Target, the polymerase beta nucleotidyltransferase domain-containing protein (possibly one domain of it): MKVQDYKFYNDLISQIVVEEVWLFGSRARNDNQDRADIDLAIVCHNATTKDWLKLQEIVDNADTLLKIDCIRLDELEDSSDLKLSIIREGVKLYERS
Starting design, a minibinder of 63 residues: QNERQMRLEALERLYSELSDDDLESLLARLIARLAKASGEKREKVELYIEAWRRVDRRRRAAQ

Backbone model:
Amino acid sequence: MKVQDYKFYNDLISQIVVEEVWLFGSRARNDNQDRADIDLAIVCHNATTKDWLKLQEIVDNADTLLKIDCIRLDELEDSSDLKLSIIREGVKLYERS
Amino acid sequence: QNERQMRLEALERLYSELSDDDLESLLARLIARLAKASGEKREKVELYIEAWRRVDRRRRAAQ
Repeated sequence: MKVQDYKFYNDLISQIVVEEVWLFGSRARNDNQDRADIDLAIVCHNATTKDWLKLQEIVDNADTLLKIDCIRLDELEDSSDLKLSIIREGVKLYERS
Repeated sequence: QNERQMRLEALERLYSELSDDDLESLLARLIARLAKASGEKREKVELYIEAWRRVDRRRRAAQ
């Protein structure tokens, strides 16, 4: 089942503050097992703390038993190893037009 | 390394940025989620409530 097929994913991208959603980790490298964690990074430059907490609530209530790691990409330092790996090896699942 | 403590401190930082009204609204939603939660989901919500209580106590102590 693809990440895009989950209800929680569609709820996330419906939020106007969400600019981009990236998949990273083993699922992005295509070396995951079927039950691997879902690792997501969200770009939401204009999100307030209240907006961000809403996004986390959507993830917490996801329609899956899989563990979902959800980080805020726009708040990572541009030089951070994690941000660089996501940009280089991640898969952009969503971009708001 | 105490992962729980690190998560709790991160949540406190986020919650400390909320207005008093938003903090109270958050509690109402957390209580509603707690009532429906079990297992790992319940443990997660309990951690969120503890972070809320720490921020609330700090604000009350500052009055």

The target site is mostly helical. Thr49, Lys50, Trp52, Leu53, Lys54, Gln56, Glu57, Asp60 and Asn61 lie in helices, and Ala62 and Thr64 lie in loops. It therefore offers a greasy patch around Trp52 and Leu53, a positive charge at Lys50, and acidic residues at Glu57 and Asp60.

In the starting model, binder helix 1 placed Leu14 against target Thr49 and Trp52, Tyr15 against Leu53, and Glu17 against Thr49, with a hydrogen bond. Leu18, in the loop that follows, covered Thr49 and Leu53. On binder helix 2, Asp22 paired with target Lys50, Arg29 with Glu57, and Arg33 with Asp60. On helix 3, Lys44 formed a salt bridge with Asp60, and Tyr48 packed against and hydrogen-bonded to the same residue. Every structure and every verdict below is computed: each reflects how a structure prediction model sees the interface, not a laboratory measurement. Each design was compared with the parent, the best design up to that point.

The first design carried Lys41Met and Tyr48Val, both on binder helix 3, and it underperformed the parent in silico. In the parent, Lys41 came only marginally near target Asp60, Asn61 and Ala62, while Tyr48 packed on Asp60 and hydrogen-bonded to it. The variant was not placed confidently on the target, so its new contacts cannot be read. Both edits replaced a polar group with a greasy one beside an acidic residue, which may have contributed, but their effects cannot be separated. The parent was kept.

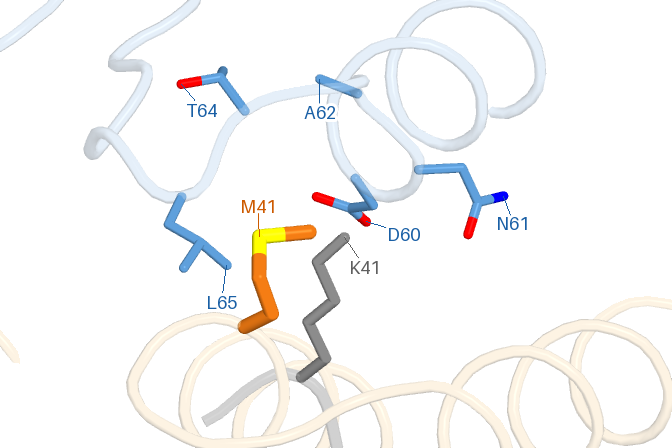
Close-up of Lys41Met near target residues Asp60, Asn61, Ala62, Thr64 and Leu65, with the old side chain in gray, the new one in orange and the target in blue. Here and below, any dashes link polar atoms that lie close in one sampled model; a bond that most other predictions lack is treated as absent in the text.

Leu14Phe, on binder helix 1, was predicted to destabilize the complex. Leu14 had packed on target Thr49 and Trp52; with phenylalanine, the model no longer settled on a dependable arrangement. The likeliest reason is size, since the aromatic ring is bulkier than the leucine it replaced. The starting design remained the parent.

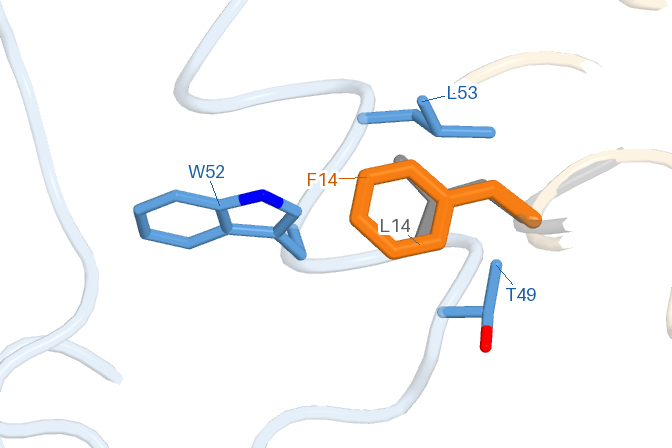
Leu14Phe laid onto the earlier design's pose, with target residues Thr49, Trp52 and Leu53.

With Leu18Val, in the loop after binder helix 1, the modelled interface deteriorated. The parent's Leu18 lay against target Thr49 and Leu53. Valine is also greasy but shorter, and probably fills less of the space beside Leu53. No trustworthy placement emerged for the variant, so that remains an inference, and the edit was not carried forward.

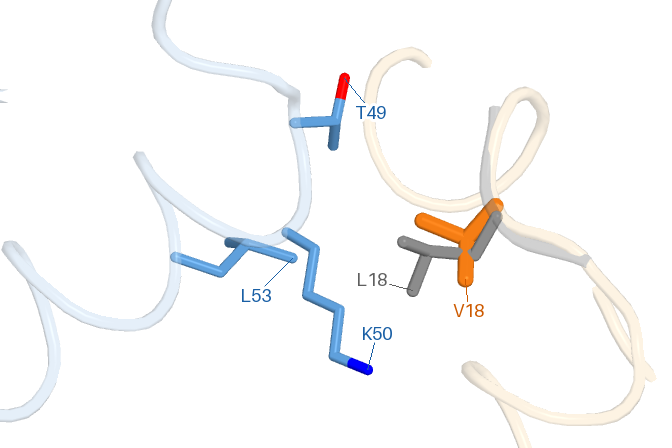
Leu18Val laid onto the earlier design's pose, with target residues Thr49, Lys50 and Leu53.

Leu18Lys, at the same loop position, also underperformed the parent in silico. Here the length of the side chain was retained but its greasy character was not. A charged amine is a poor match for target Leu53, and target Lys50 nearby carries the same charge. Once again the binding pose was uncertain, and leucine stayed in the parent.

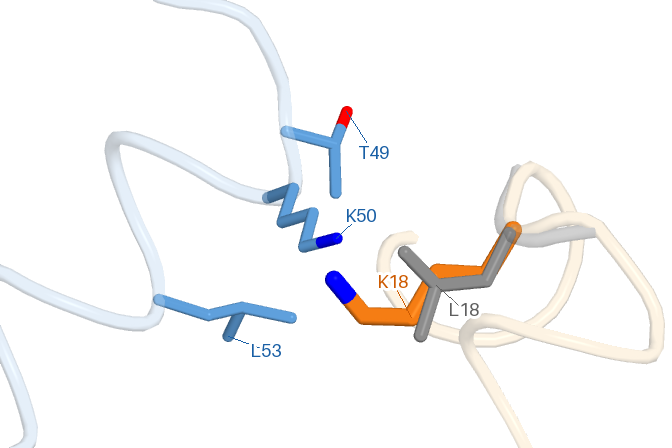
Leu18Lys laid onto the earlier design's pose, with target residues Thr49, Lys50 and Leu53.

Arg33Phe, on binder helix 2, was predicted to destabilize the complex. Arg33 had packed on target Glu57 and formed a salt bridge with Asp60. Phenylalanine carries no charge to answer those two acids, which plausibly accounts for the loss, although the model gave no firm pose from which to check it. The parent was unchanged.

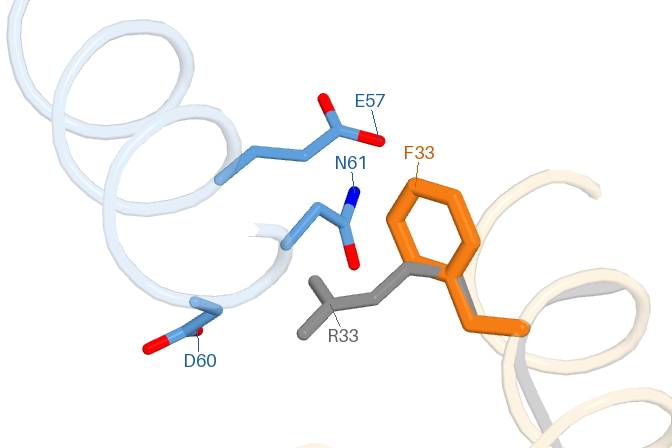
Arg33Phe laid onto the earlier design's pose, with target residues Glu57, Asp60 and Asn61.

The next design combined Leu23Phe on binder helix 2 with Glu40Arg on helix 3, and it outperformed the parent in silico. Neither original residue had a steady contact with the target, and Phe23 did not gain one. Arg40 did: its side chain formed a hydrogen bond to the backbone of target Leu65. That new bond may have helped, but the two edits were made together and the gain cannot be divided between them. Both were carried into the new parent.

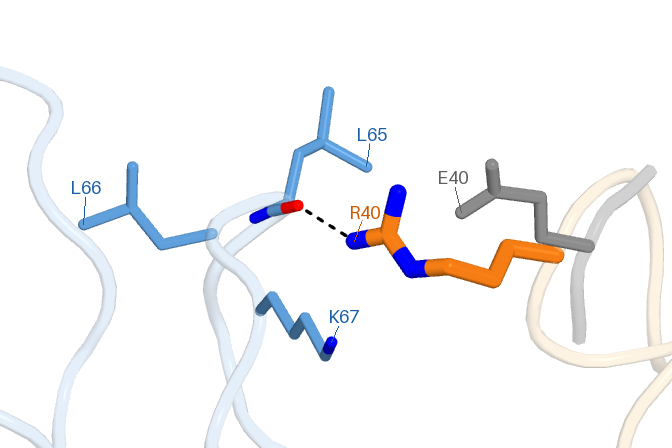
Close-up of Glu40Arg, with target residues Leu65, Leu66 and Lys67.

Ser25Glu and Leu26Met, neighbours on binder helix 2, were introduced together, and the modelled interface improved. Neither Ser25 nor Leu26 had touched the target steadily. Afterwards Glu25 came loosely within reach of target Lys50, an opposite charge, and Met26 packed on Leu53. The unedited Leu14 also gained packing on Leu53. More greasy contact around Leu53 is a reasonable explanation, though the share owed to each edit is unknown. This pair, too, joined the parent.

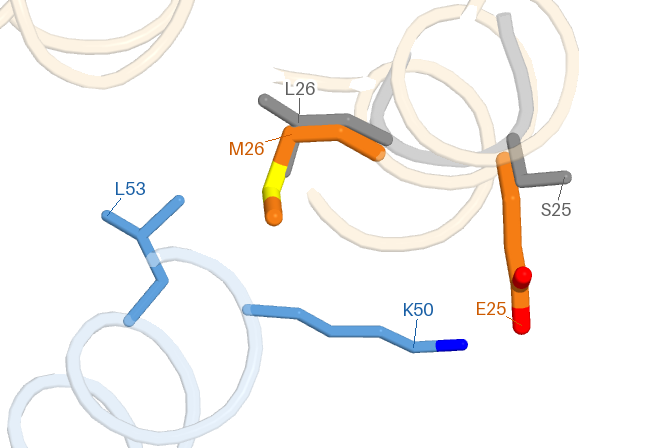
Close-up of Leu26Met and Ser25Glu, with target residues Lys50 and Leu53.

Lys44Gly, on binder helix 3, underperformed the parent in silico. Lys44 had packed on target Asp60 and paired with its charge; glycine has no side chain and made no steady contact. Other contacts shifted as well. Glu3 gained a salt bridge with target Lys67, and Lys41 a hydrogen bond to the backbone of Asp60, while Met26 lost Leu53 and Arg40 lost the backbone of Leu65. The simplest inference is that the gains did not make up for an unanswered Asp60. Lys44 was retained.

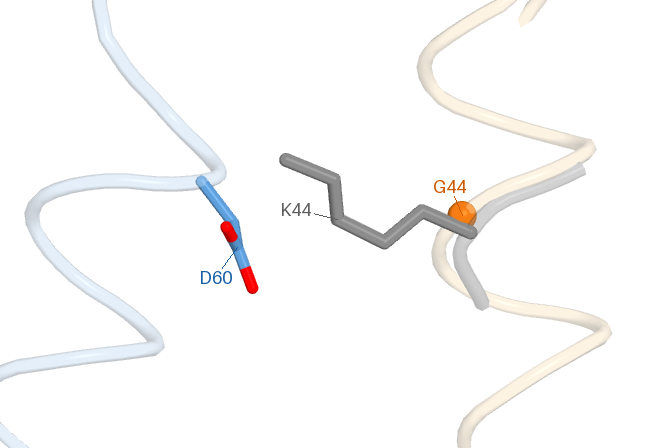
Close-up of Lys44Gly, with target residue Asp60.

Ala10Glu, on binder helix 1, was predicted to stabilize the complex. Neither the alanine nor the glutamate held a steady contact with the target, so the contacts offer no explanation. Because the edit was made alone, the gain does belong to it, whatever the cause. Glu10 became part of the parent.

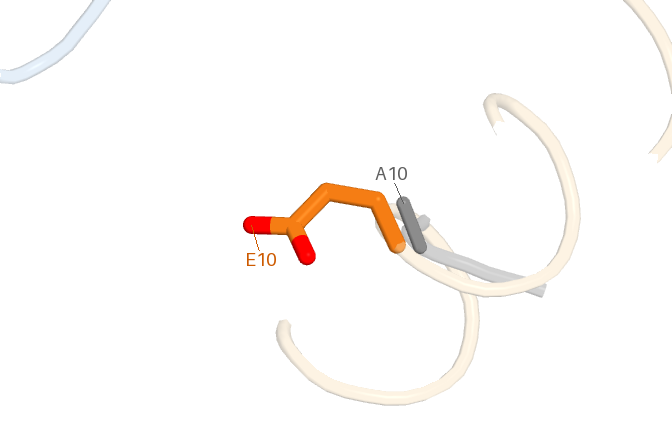
Close-up of Ala10Glu, where no target residue lies close enough to be drawn.

Lys44Ala returned to the helix 3 position facing target Asp60, and the modelled interface deteriorated severely. Alanine kept a small side chain but made no steady contact, so both the packing and the salt bridge with Asp60 disappeared. As with glycine, the missing positive charge is the likely reason. The parent kept its lysine.

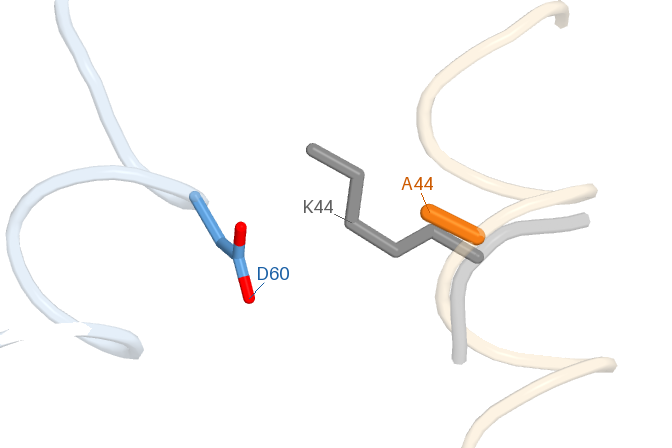
Close-up of Lys44Ala, with target residue Asp60.

Arg13Lys on binder helix 1 and Arg29Leu on helix 2 were tested together, and the design underperformed the parent in silico. Arg13 had only grazed target Glu75, and Lys13 made no steady contact. Arg29 had paired with target Glu57, a salt bridge that leucine cannot form. The remaining arginines rearranged: Arg33 moved its salt bridge from Asp60 to Glu57, and Arg7 gained one with Asp60 plus a hydrogen bond to Gln56. Met26 lost its packing on Leu53, and Lys41 lost a hydrogen bond to the backbone of Ala62. Losing the charge at position 29 is the more plausible cause, but the pairing leaves this unproven. Neither edit was kept.

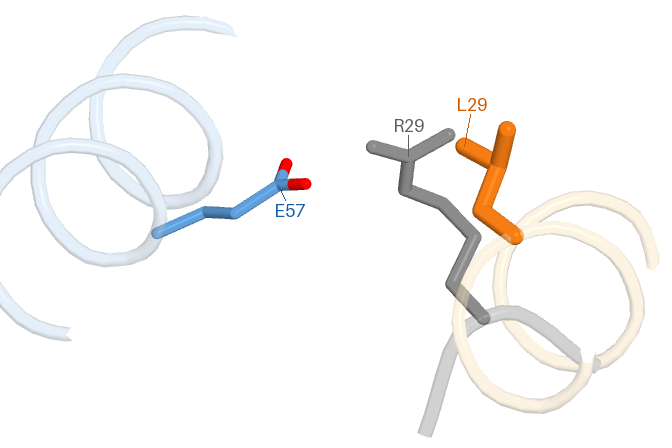
Close-up of Arg29Leu, with target residue Glu57.

Ala35Lys, on binder helix 2, left the predicted result essentially unchanged. Neither the alanine nor the lysine had a steady contact with the target, which is consistent with a neutral outcome. The parent stayed as it was, with Ala35.

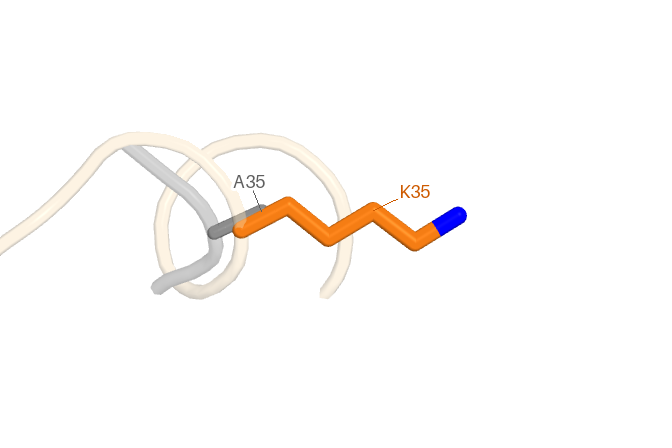
Close-up of Ala35Lys, where no target residue lies close enough to be drawn.

Ile31Lys, also on binder helix 2, outperformed the parent in silico. Position 31 had no steady contact with the target before or after the edit, so the interface does not show why a charged side chain was favored over a greasy one. As a single edit it can be credited with the improvement, and Lys31 entered the parent.

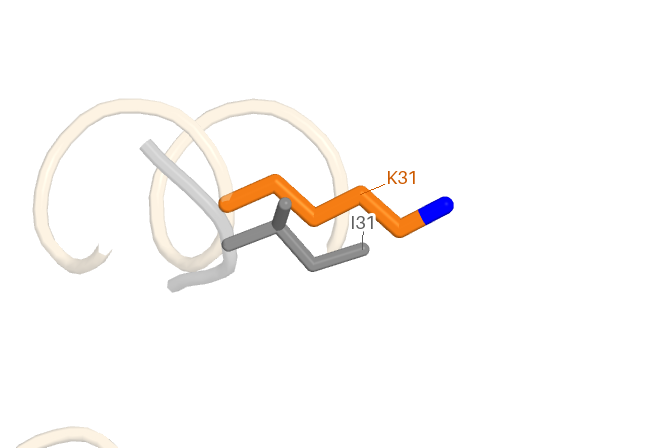
Close-up of Ile31Lys, where no target residue lies close enough to be drawn.

Ala35Lys and Lys44Ala were then combined, and the pair was predicted to destabilize the complex. Lys35 again lacked a steady target contact, and Ala44 again left target Asp60 without its packing and salt bridge. Since Ala35Lys alone had been neutral in a closely related parent, the loss most likely came from position 44. A lysine at position 35 evidently did not replace the one removed. The parent was not altered.

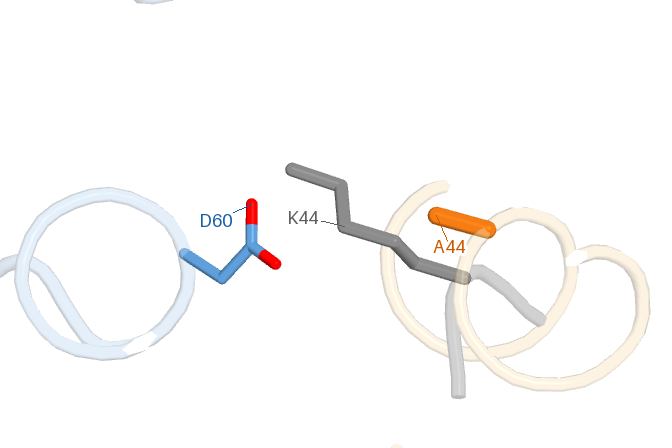
Close-up of Lys44Ala in the design that also carries Ala35Lys, with target residue Asp60.

Tyr48Met, on binder helix 3, performed about on a par with the parent in silico. This was despite visible changes: the tyrosine's packing and hydrogen bond to target Asp60 gave way to a glancing contact. Met26 also lost its packing on Leu53, and Lys44 its packing on Asp60. Other groups around Asp60 may make the tyrosine's polar contact dispensable, but the contacts alone do not settle this. Tyr48 stayed in the parent.

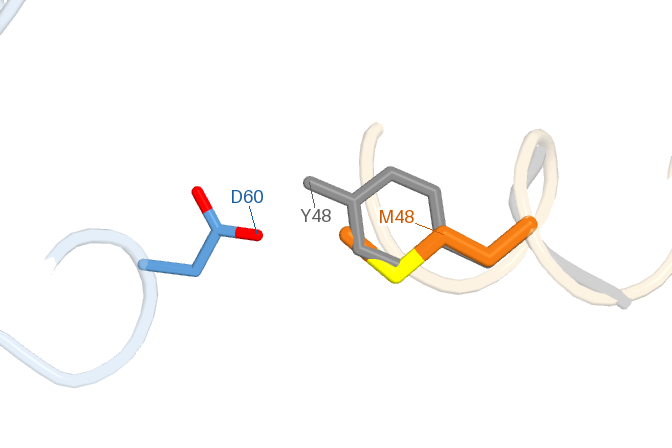
Close-up of Tyr48Met, with target residue Asp60.

Leu14Ile on binder helix 1 and Glu25Asp on helix 2 were made together, and the modelled interface deteriorated severely. Leu14 had packed on target Thr49, Trp52 and Leu53; Ile14 held only Leu53. Asp25 lost the loose approach to Lys50. Elsewhere, Glu17 no longer packed on Thr49, Met26 on Leu53 or Lys44 on Asp60, while Arg40 regained its hydrogen bond to the backbone of Leu65. Isoleucine is as greasy as leucine but branches differently, so shape may matter at position 14, though the damage cannot be assigned to one edit. Both were dropped.

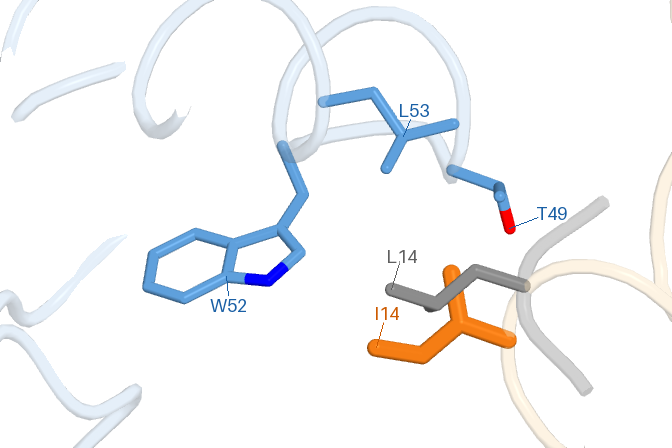
Close-up of Leu14Ile, with target residues Thr49, Trp52 and Leu53.

Ala35Lys and Tyr48Met, paired in one design, gave no meaningful change from the parent. Lys35 remained without a steady target contact, and Met48 again only brushed target Asp60. The packing of Met26 on Leu53 and of Lys44 on Asp60 was lost, as it had been with Tyr48Met alone. The two edits, each neutral singly, were neutral together, and the parent was retained.

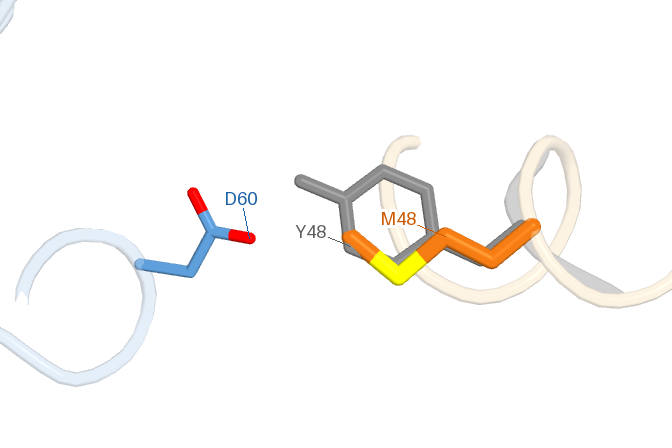
Close-up of Tyr48Met in the design that also carries Ala35Lys, with target residue Asp60.

Tyr15Phe on binder helix 1 and Ile49Thr on helix 3 together produced a design level with the parent in silico. Phe15 packed on target Leu53 just as Tyr15 had, which suggests that the aromatic ring matters more there than the hydroxyl. Position 49 had no steady target contact with either residue. Glu3 gained a salt bridge with Lys67, Arg40 a hydrogen bond to the backbone of Leu65, and Lys41 packing on Asn61, yet the prediction did not move. The parent was kept.

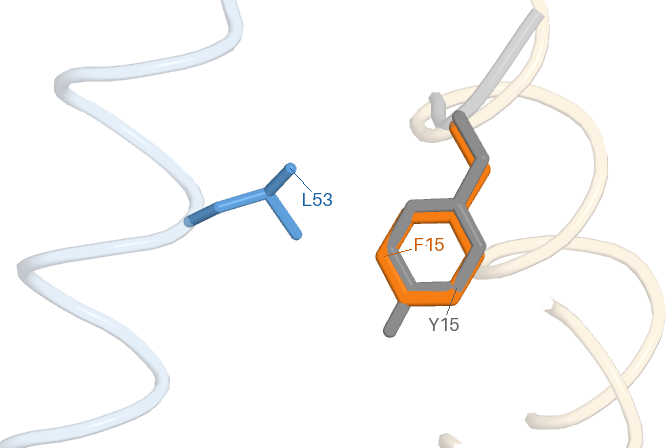
Close-up of Tyr15Phe, with target residue Leu53.

The best design overall was therefore the parent that had last gained Ile31Lys. It differs from the starting design by Ala10Glu, Leu23Phe, Ser25Glu, Leu26Met, Ile31Lys and Glu40Arg, and it outperformed that design by a large margin in silico, with a confidently predicted interface.

Best design: QNERQMRLEELERLYSELSDDDFEEMLARLKARLAKASGRKREKVELYIEAWRRVDRRRRAAQ

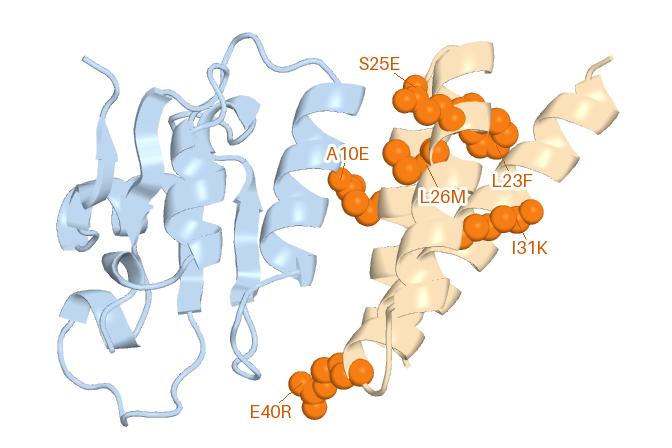
The whole complex, with the target in pale blue, the binder in pale orange, and the side chains that differ from the starting design as orange spheres.

Taken together, the predictions favor a binder that meets this target with a greasy patch at one end and positive charges at the other. At the greasy end, leucine is the favored residue at positions 14 and 18, against target Thr49, Trp52 and Leu53. Phenylalanine at 14, and valine or lysine at 18, each scored worse alone; isoleucine at 14 also did badly, but only alongside Glu25Asp. Position 15 calls for an aromatic ring on Leu53, and phenylalanine appears to serve as well as tyrosine. Met26 can add packing on Leu53, though its benefit was never separated from that of Glu25. Glu17 and Asp22 were never varied; their modelled contacts with Thr49 and Lys50 are reasons to keep them.

At the acidic end, the clearest need is a positive charge at position 44 facing Asp60, since neither glycine nor alanine was an adequate substitute. Arginine at 33 is likewise favored over phenylalanine, near Glu57 and Asp60. Arg29 probably matters for its salt bridge with Glu57, although it was tested only together with Arg13Lys, and it also sits near the like-charged Lys54. Position 48 is more forgiving: methionine matched tyrosine, while valine was seen only in a poorer design that also lost Lys41.

Away from the contacts, Glu10 and Lys31 each helped for reasons the interface does not reveal, and lysine at 35 made no difference. Arg40 can reach the backbone of Leu65, but that bond came and went between models, and its gain was shared with Phe23. What the predictions advise against is resizing or charging the leucines that cover Trp52 and Leu53, and stripping positive charge from the side chains that face Glu57 and Asp60.